# Editing an antibody against RaiA

How does an antibody grip a surface made largely of charged side chains? The target is the ribosome-associated translation inhibitor RaiA from Rehaibacterium terrae, and the site spans strands, loops and part of a helix. Arginines and carboxylates lie close together here, interspersed with leucines and valines. A binder has to cover the nonpolar patches while giving the neighbouring charges a partner or leaving them in water.

The target sequence is: MRIEVLSRTTQAGIDNVATVERRTRHLLDRLDDRIQRLEVQLVDENGPKGGVDRRCRVSAKLVDGEVLHAEARSELIPNAVDRAIRKLVRRITDLRGREIDSRRRAGGEAVAA

The starting antibody Fv is: VH: QVQLVQSGAEVKKPGSSVKVSCKASGGTVSNNALSWVRQAPGQGLEWMGWILVEQKKTNYAQKFQGRVIITADESSNTAYMELNSLKSEDTAVYYCAKRDDDDPNNFNPNPGNYKEIWGQGTMVTVSS VL: DIVLTQTPLSLPVSLGDQASISCRSSQSLLYSDGNTYLHWYLQKPGQSPKLLIYKVSNRVSGVPDRFSGSGSGTDFTLKISRVEAEDLGVYFCSQKTLLARYTFGAGTKLELK

In silico complex, binder last:
Amino acid sequence: MRIEVLSRTTQAGIDNVATVERRTRHLLDRLDDRIQRLEVQLVDENGPKGGVDRRCRVSAKLVDGEVLHAEARSELIPNAVDRAIRKLVRRITDLRGREIDSRRRAGGEAVAA
Amino acid sequence: QVQLVQSGAEVKKPGSSVKVSCKASGGTVSNNALSWVRQAPGQGLEWMGWILVEQKKTNYAQKFQGRVIITADESSNTAYMELNSLKSEDTAVYYCAKRDDDDPNNFNPNPGNYKEIWGQGTMVTVSS
Amino acid sequence: DIVLTQTPLSLPVSLGDQASISCRSSQSLLYSDGNTYLHWYLQKPGQSPKLLIYKVSNRVSGVPDRFSGSGSGTDFTLKISRVEAEDLGVYFCSQKTLLARYTFGAGTKLELK
Repeated sequence: MRIEVLSRTTQAGIDNVATVERRTRHLLDRLDDRIQRLEVQLVDENGPKGGVDRRCRVSAKLVDGEVLHAEARSELIPNAVDRAIRKLVRRITDLRGREIDSRRRAGGEAVAA
Repeated sequence: QVQLVQSGAEVKKPGSSVKVSCKASGGTVSNNALSWVRQAPGQGLEWMGWILVEQKKTNYAQKFQGRVIITADESSNTAYMELNSLKSEDTAVYYCAKRDDDDPNNFNPNPGNYKEIWGQGTMVTVSS
Repeated sequence: DIVLTQTPLSLPVSLGDQASISCRSSQSLLYSDGNTYLHWYLQKPGQSPKLLIYKVSNRVSGVPDRFSGSGSGTDFTLKISRVEAEDLGVYFCSQKTLLARYTFGAGTKLELK
């Protein structure tokens, strides 16, 4: 899969683009054959207390051309990235898990495809 | 815009095999999953499977598991569906279909711009 | 596998009538990404199927606004507010996700009385 990291802030883009891409690729390793392209957007936002939160939005173009989105916020970029990616993994797994559940109702343990 | 052109009609005997081709032009077979769907005369549509050409993955309907083989040749931009051990019940029009390639970097597609391209269909007749 | 049940199988109409076609799924088509992967096709005589409505209610480009889709979970409806001659043919509902096996309903033939 192709991964693009877009920083909407100068500080977010300076330190972590290669690290974010590497972490993202690792977290999605089991789903590499389902995702054509992934975009990771990093932005600074004002927190409820007036501080700065990091917002991570991930967008996945899947192999059938469908697009899924997930997002998360944290004070730290790695935490925002991890949370957003784990949400994306759950959404893709739900799509896969319904196929698996149909196989289980037919009397056998399904293989995740 | 992608176009899908399929091979011509075939007449087959029971127990034989058929291999239908689906050639893309104006796009590629490898960007999105390419599906095969059949329609028996006067009947509904029946999904057979799809191929992810770049990922080298296939997924087959349970009914066809073990009888269908879906392949592709990227160099000729052509997908193939082979159905083995033909029966009279396999008499049908066979279609290939895929999503049209829009901007692969557009992560906010307009749902109204969704496009699906179908081949013209290939009649396969199985008779003794 | 997911089973889609269409009713009626045949729908005789006069031009200008309102038509309504039902599709029921054996399991929910609402996924954790918030999408419902139920689609509608029209196949005119001698032609390949054409997609009309994507994800319950989204008309694809070129589809007249007299076509509308609705529903949620397991129960879905396609309506034609004023049937025209070009609308005659067989209507299929389909479920389609990026990872799942695709399924089709048996079809509803919209035909003149």

Every structure and every effect of an edit described here is computed, not measured. Numbering runs sequentially along each chain. Each mutant is built on and compared with the reference, meaning the best design so far, which at first is the starting Fv.

## 1. Heavy-chain D103E

With heavy-chain D103E, the design is a far poorer predicted binder. In the reference, this CDR-H3 aspartate hydrogen-bonds to target K61 through its backbone. Glutamate keeps the charge and adds only a methylene, yet the model can no longer place the antibody reliably. Since the contact is a main-chain one, the shorter side chain may matter for the shape of the loop.

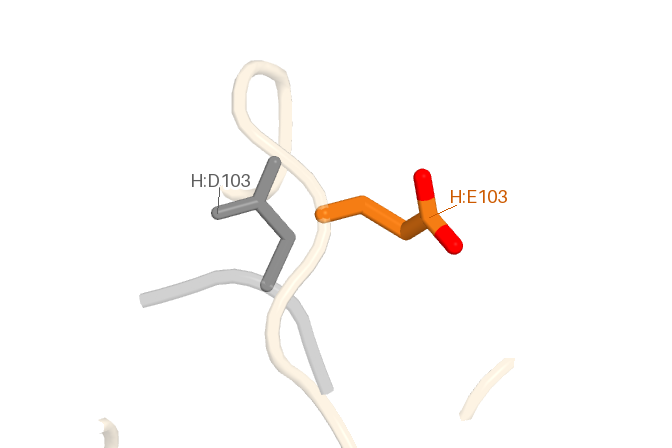
Heavy-chain D103E, with no target residue near enough to draw; in the close-ups the old side chain is gray, the new one orange and target residues blue. Here and below, any dashes link polar atoms that lie close in one sampled model; the text goes by what most predictions agree on, which may be fewer bonds.

## 2. Heavy-chain P109V

Heavy-chain P109V comes out far behind in the prediction. The CDR-H3 proline rests against target V67, and the mutant has no dependable docking. Valine could supply similar nonpolar surface, so I suspect the loss lies in the ring, which restrains the backbone of a long loop.

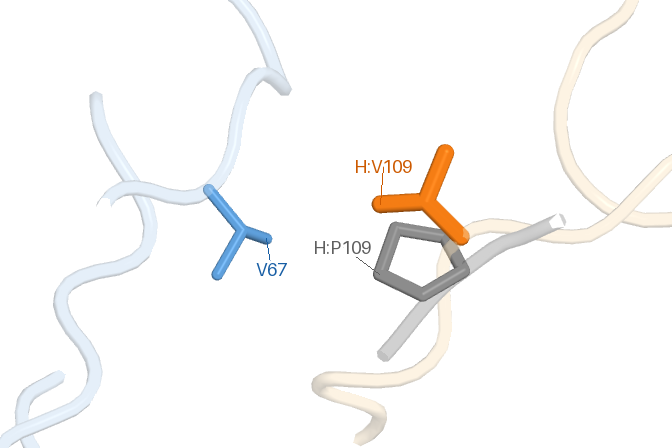
Heavy-chain P109V beside target V67.

## 3. Light-chain N35W

The light-chain N35W mutant underperforms badly in silico. This CDR-L1 asparagine lies near target L68 but makes no consistent contact, and with tryptophan the complex becomes uncertain. An indole might seem a good neighbour for leucine, but it may crowd the loop or remove a polar interaction that shapes it.

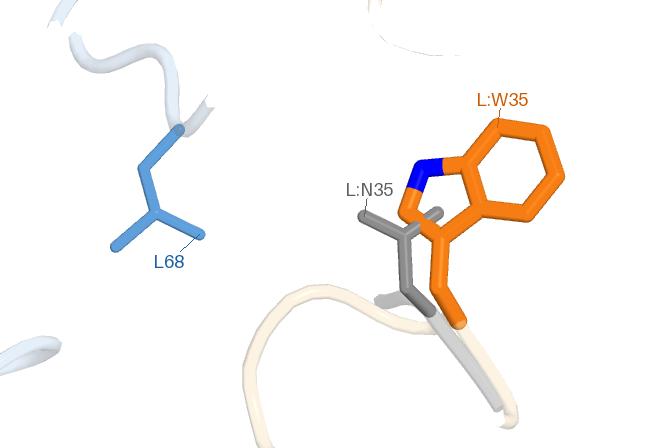
Light-chain N35W near target L68.

## 4. Heavy-chain N31S

Heavy-chain N31S gives a poorer predicted binder. The CDR-H1 asparagine uses its backbone to hydrogen-bond with target Q36. Serine could in principle do the same, but the mutant does not settle into a clear binding mode, and the contacts leave the loss unexplained.

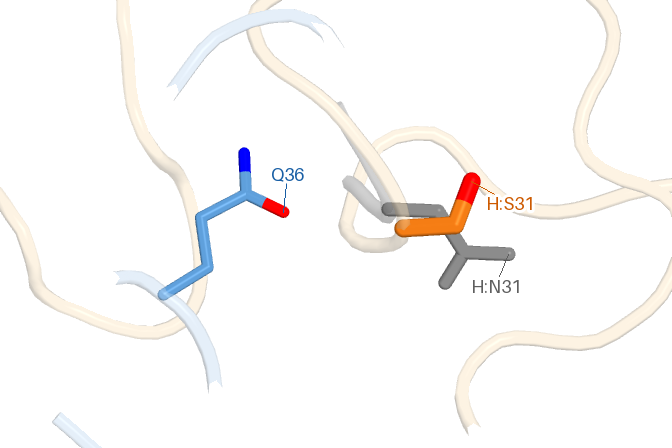
Heavy-chain N31S beside target Q36.

## 5. Light-chain N35M

Light-chain N35M falls far behind the reference in the prediction. Again an asparagine with no regular target contact is replaced, and again the docking becomes unreliable. Methionine is slimmer and more flexible than tryptophan, so the indole's shape cannot be the whole problem. Both results fit a position that needs a small polar residue, perhaps to organize CDR-L1.

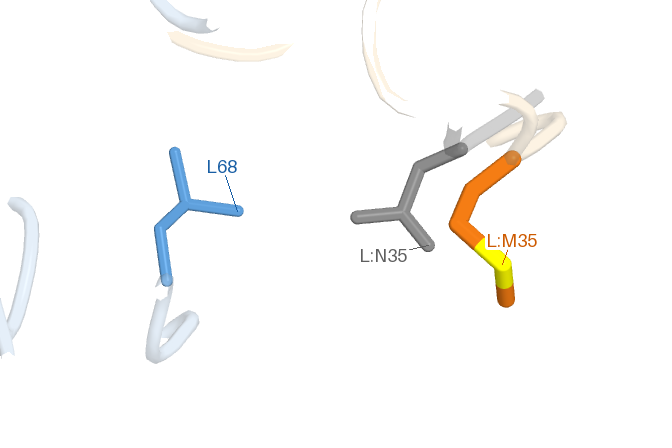
Light-chain N35M near target L68.

## 6. Heavy-chain R99N

Heavy-chain R99N underperforms by a wide margin in silico. The arginine, at the base of CDR-H3, lies against target G65, between the acidic D64 and E66. The mutant yields no trustworthy arrangement to inspect. Asparagine gives up both reach and positive charge, and either could matter opposite this acidic turn.

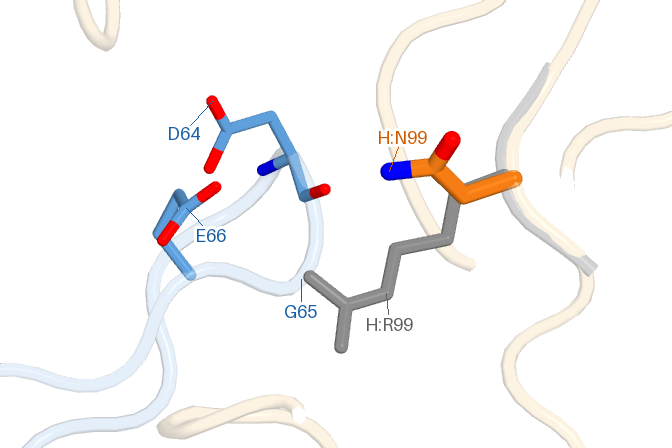
Heavy-chain R99N, laid onto the reference pose, with target D64, G65 and E66.

## 7. Light-chain S28W

Light-chain S28W comes out behind in the prediction. This CDR-L1 serine is near target R98 without steadily engaging it. Tryptophan can stack against arginine, but the mutant's placement is too uncertain to support such an interaction. The contacts do not say why it loses ground.

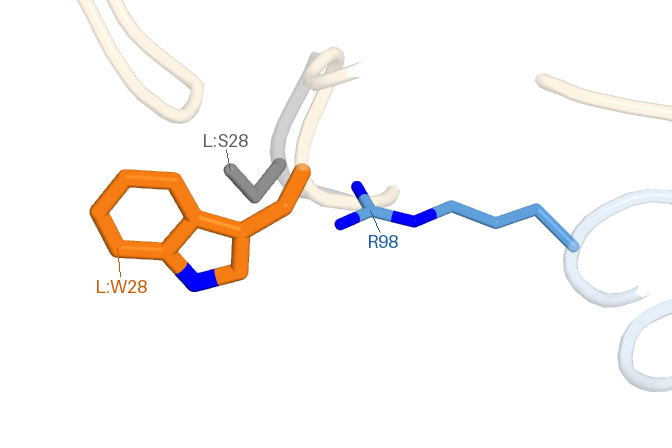
Light-chain S28W, laid onto the reference pose, near target R98.

## 8. Heavy-chain N31L

The heavy-chain N31L mutant is about level with the reference as a predicted binder, and the edit is not kept. The backbone hydrogen bond to target Q36 gives way to glancing contact with Q36 and R37. Evidently the amide is dispensable. Leucine is close to asparagine in size, which may be why it is tolerated where the smaller serine is not.

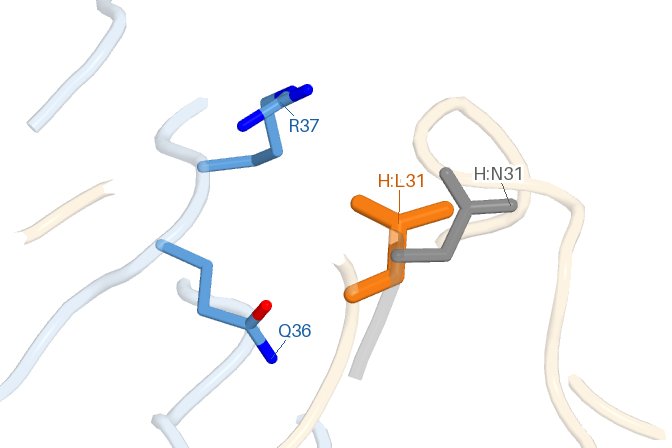
Heavy-chain N31L with target Q36 and R37.

## 9. Heavy-chain N31D

Heavy-chain N31D makes a much poorer predicted binder. The reference's backbone bond to target Q36 gives way to an ill-defined complex, even though target R2 and R37 are nearby as possible partners for a carboxylate. Aspartate has nearly the shape of asparagine, so charge is the likely culprit. Taken together, the edits here suggest a preference for a neutral side chain of medium size.

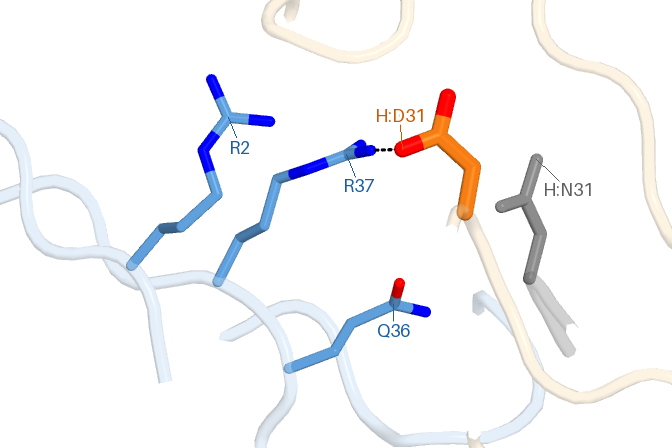
Heavy-chain N31D with target R2, Q36 and R37.

## 10. Heavy-chain K56G/D102P and light-chain L99G

Heavy-chain K56G/D102P together with light-chain L99G gives a better predicted binder, which becomes the reference. Neither heavy-chain position, in CDR-H2 and CDR-H3 respectively, holds a steady target contact before or after. In CDR-L3, the leucine packs against target R34, whereas glycine only grazes it. The antibody shifts on the target, and heavy-chain R99 loses its packing against target G65.

The gain therefore comes without new contacts at the edited positions. Glycine permits unusual backbone angles and proline restricts them, so the loops may be seating differently, but no single edit can take the credit.

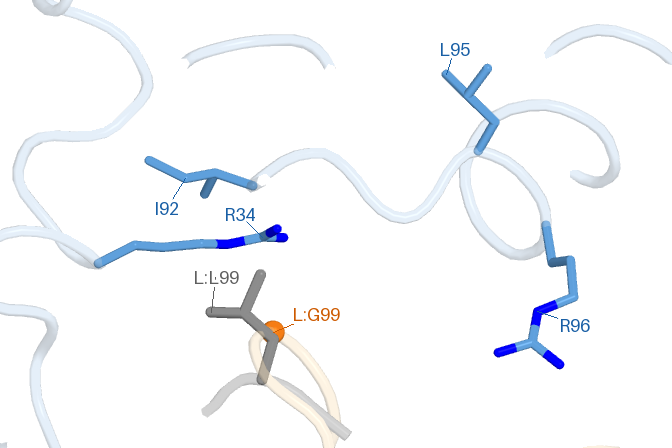
Light-chain L99G with target R34, I92, L95 and R96.

## 11. Heavy-chain N31D/L52N and light-chain S32D

Heavy-chain N31D/L52N with light-chain S32D lands far behind in the prediction. In the current reference, heavy-chain N31 hydrogen-bonds to target R37, and heavy-chain L52 covers target Q36 and V63. Light-chain S32 hydrogen-bonds to the backbone of target R90 and R91.

The mutant has no convincing docked position. Asparagine is a poor cover for valine, and aspartate cannot donate a hydrogen bond to a backbone carbonyl as serine can. However, heavy-chain N31D alone is very damaging in the starting design, so the cost of the other two edits is unknown.

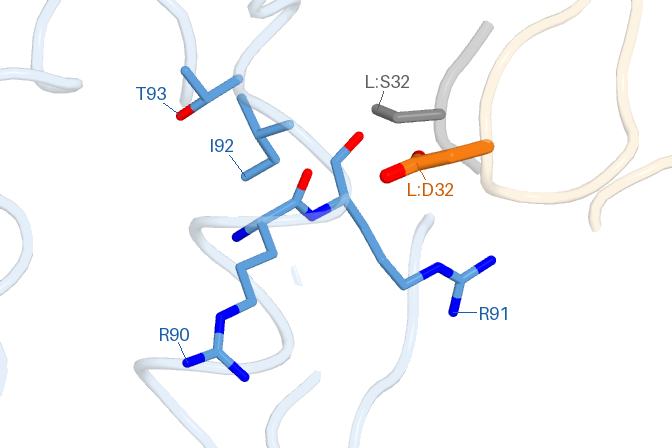
Light-chain S32D, laid onto the reference pose, with target R90, R91, I92 and T93.

## 12. Heavy-chain E54W

With heavy-chain E54W, the antibody underperforms severely in silico. This CDR-H2 glutamate forms salt bridges with target R2 and R37, and the model loses confidence in the complex once it is replaced. Tryptophan removes the counter-charge and puts a large ring among polar side chains. This mutant cannot separate those two effects.

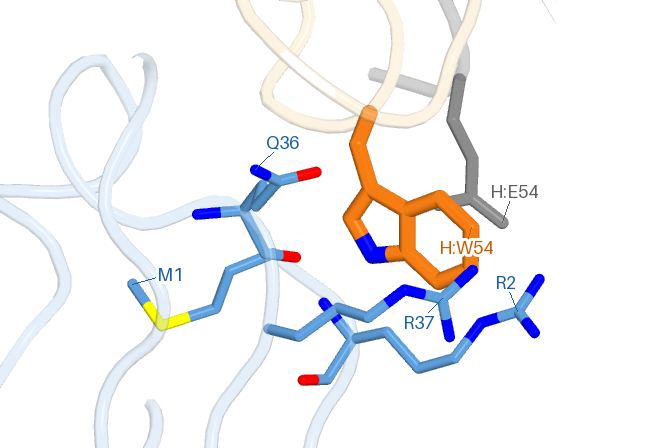
Heavy-chain E54W, laid onto the reference pose, with target M1, R2, Q36 and R37.

## 13. Heavy-chain E54N and light-chain L98V/G99V

Heavy-chain E54N combined with light-chain L98V/G99V roughly ties in the prediction, so the reference stands. The asparagine gives up both salt bridges and just brushes target Q36. Light-chain V98 keeps the leucine's contact with target L62 and adds E66, while light-chain V99 restores packing on target R34.

As the antibody shifts, light-chain Y31 gains packing on target L95. Heavy-chain P109 leaves target V67, and light-chain Y31 and S32 lose hydrogen bonds to the backbone of target I92 and R91, respectively. Gains may be offsetting losses. Still, the salt bridges can go in this setting, which suggests that bulk contributes to the tryptophan result.

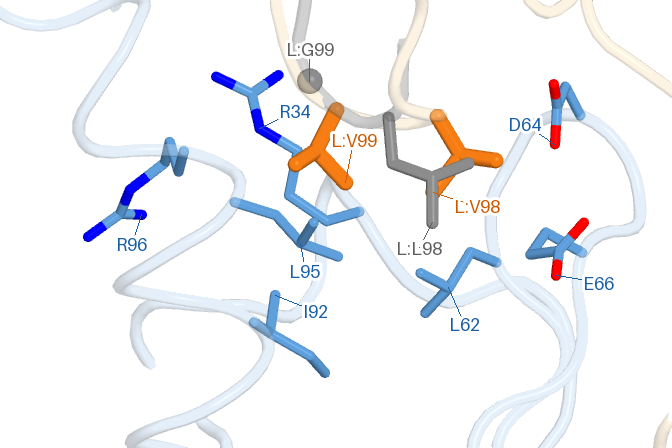
Light-chain L98V/G99V with target R34, L62, D64, E66, I92, L95 and R96.

## 14. Heavy-chain E116M

Heavy-chain E116M comes out far ahead in the prediction and becomes the reference. Neither the glutamate nor the methionine, near the end of CDR-H3, makes a steady target contact. The changes appear elsewhere: light-chain K96 gains a salt bridge to target D64 and packs on E66, and heavy-chain N31 regains its backbone hydrogen bond to target Q36. Heavy-chain N32 loses its bonds to Q36, and light-chain Y31 loses its bond to the target I92 backbone.

The effect belongs to this one edit, but it seems indirect. Removing the carboxylate may free light-chain K96 to engage the acidic turn, or methionine may support the loop base better.

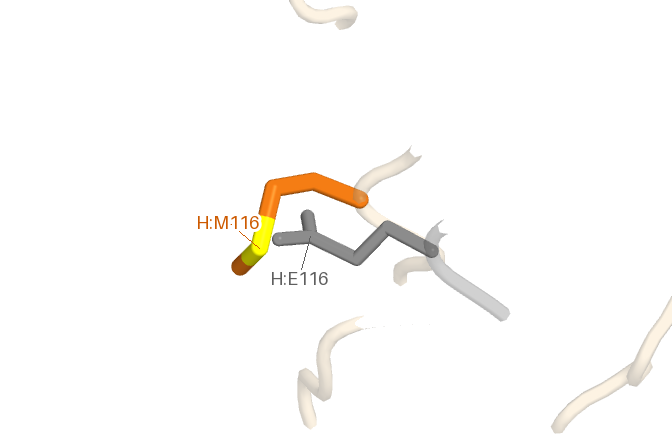
Heavy-chain E116M, with no target residue close enough to draw.

## 15. Light-chain L30V/Y31R/D33N

Light-chain L30V/Y31R/D33N performs much like the reference in silico and is not carried forward. Within CDR-L1, V30 loses the leucine's packing and main-chain hydrogen bond with target R96. R31 trades the tyrosine's packing on target L95 for a salt bridge to D94. N33 stays against target L68 and R91 and adds a main-chain bond to R91.

Elsewhere in the light chain, S32 gains contacts with target R91 and the T93 backbone, and Y37 gains a hydrogen bond to target E66, while K96 loses its salt bridge and packing with E66. The new polar contacts appear only to balance what is lost.

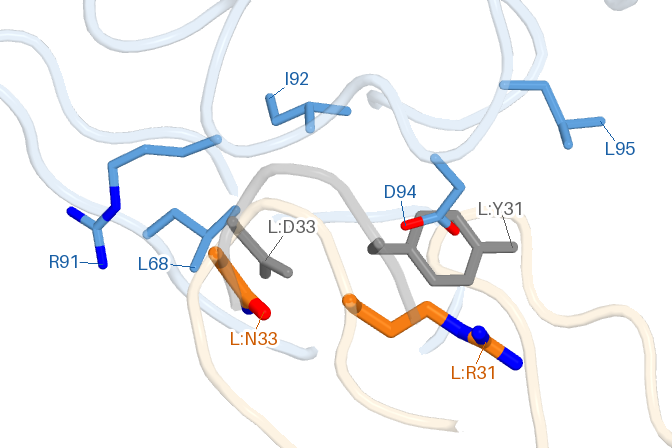
Light-chain Y31R/D33N with target L68, R91, I92, D94 and L95.

## 16. Heavy-chain F107H

The heavy-chain F107H mutant is a far poorer predicted binder. The CDR-H3 phenylalanine lies across target R37, E39, S59, A60 and K61, and its backbone hydrogen-bonds to target H69. Histidine retains none of this and makes only slight contact with target E4.

Its neighbours let go too: heavy-chain D103 loses target K61, and heavy-chain P104 and N105 lose target R37. A new backbone bond from heavy-chain N31 to target K61 does not compensate. The phenyl ring probably anchors the loop on the nonpolar stems of these charged side chains, a job that suits the smaller, polar imidazole poorly.

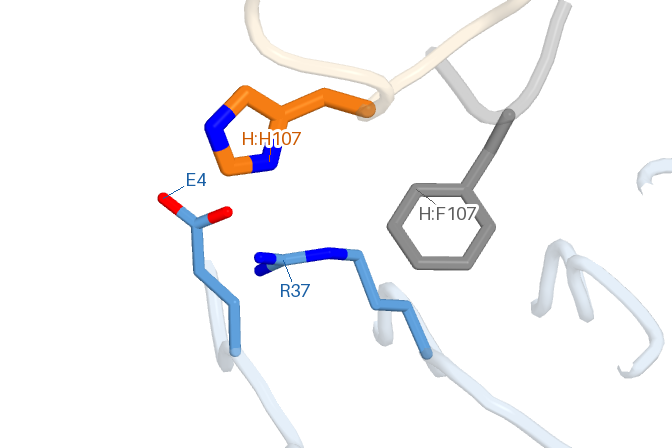
Heavy-chain F107H, with the old binder laid onto the new pose and target E4 and R37 drawn.

## What this target wants from a binder

The best design overall is mutant 14, carrying heavy-chain K56G/D102P/E116M and light-chain L99G. It is a far better predicted binder than the start, although its modelled interface is only moderately confident.

Its sequence is: VH: QVQLVQSGAEVKKPGSSVKVSCKASGGTVSNNALSWVRQAPGQGLEWMGWILVEQGKTNYAQKFQGRVIITADESSNTAYMELNSLKSEDTAVYYCAKRDDPDPNNFNPNPGNYKMIWGQGTMVTVSS VL: DIVLTQTPLSLPVSLGDQASISCRSSQSLLYSDGNTYLHWYLQKPGQSPKLLIYKVSNRVSGVPDRFSGSGSGTDFTLKISRVEAEDLGVYFCSQKTLGARYTFGAGTKLELK

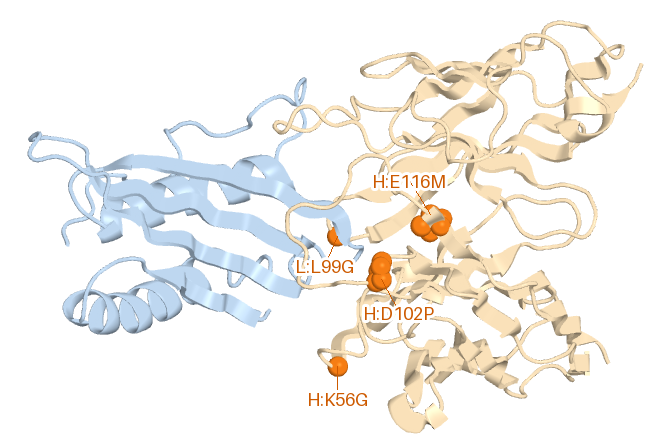
The final complex, with the target pale blue, the binder pale orange and side chains that differ from the start as orange spheres.

On the target's strands, the predictions favor phenylalanine at heavy-chain 107 and proline at heavy-chain 109, the latter against target V67. They also favor keeping aspartate at heavy-chain 103, in the stretch of CDR-H3 whose backbone binds target K61.

At the target's acidic turn, the final model pairs D64 and E66 with basic side chains: heavy-chain R99 and light-chain K55 and K96. Heavy-chain W50 and L52 cover target V63, and light-chain L98 covers target L62 and I92. Of these, only R99 is tested alone. Near target Q36 and R37, the predictions favor a medium-sized neutral residue at heavy-chain 31 and a modest polar one at heavy-chain 54. CDR-L1 follows target R90 to R96, partly through backbone bonds, and tolerates some exchange of contacts.

The predictions disfavor aspartate or serine at heavy-chain 31, tryptophan at heavy-chain 54 or light-chain 28, and large nonpolar residues at light-chain 35. They favor methionine over glutamate at heavy-chain 116 and, as a set, glycines at heavy-chain 56 and light-chain 99 with proline at heavy-chain 102. Those residues make little or no contact with the target, so the positions that shape the loops deserve as much attention as those that touch it.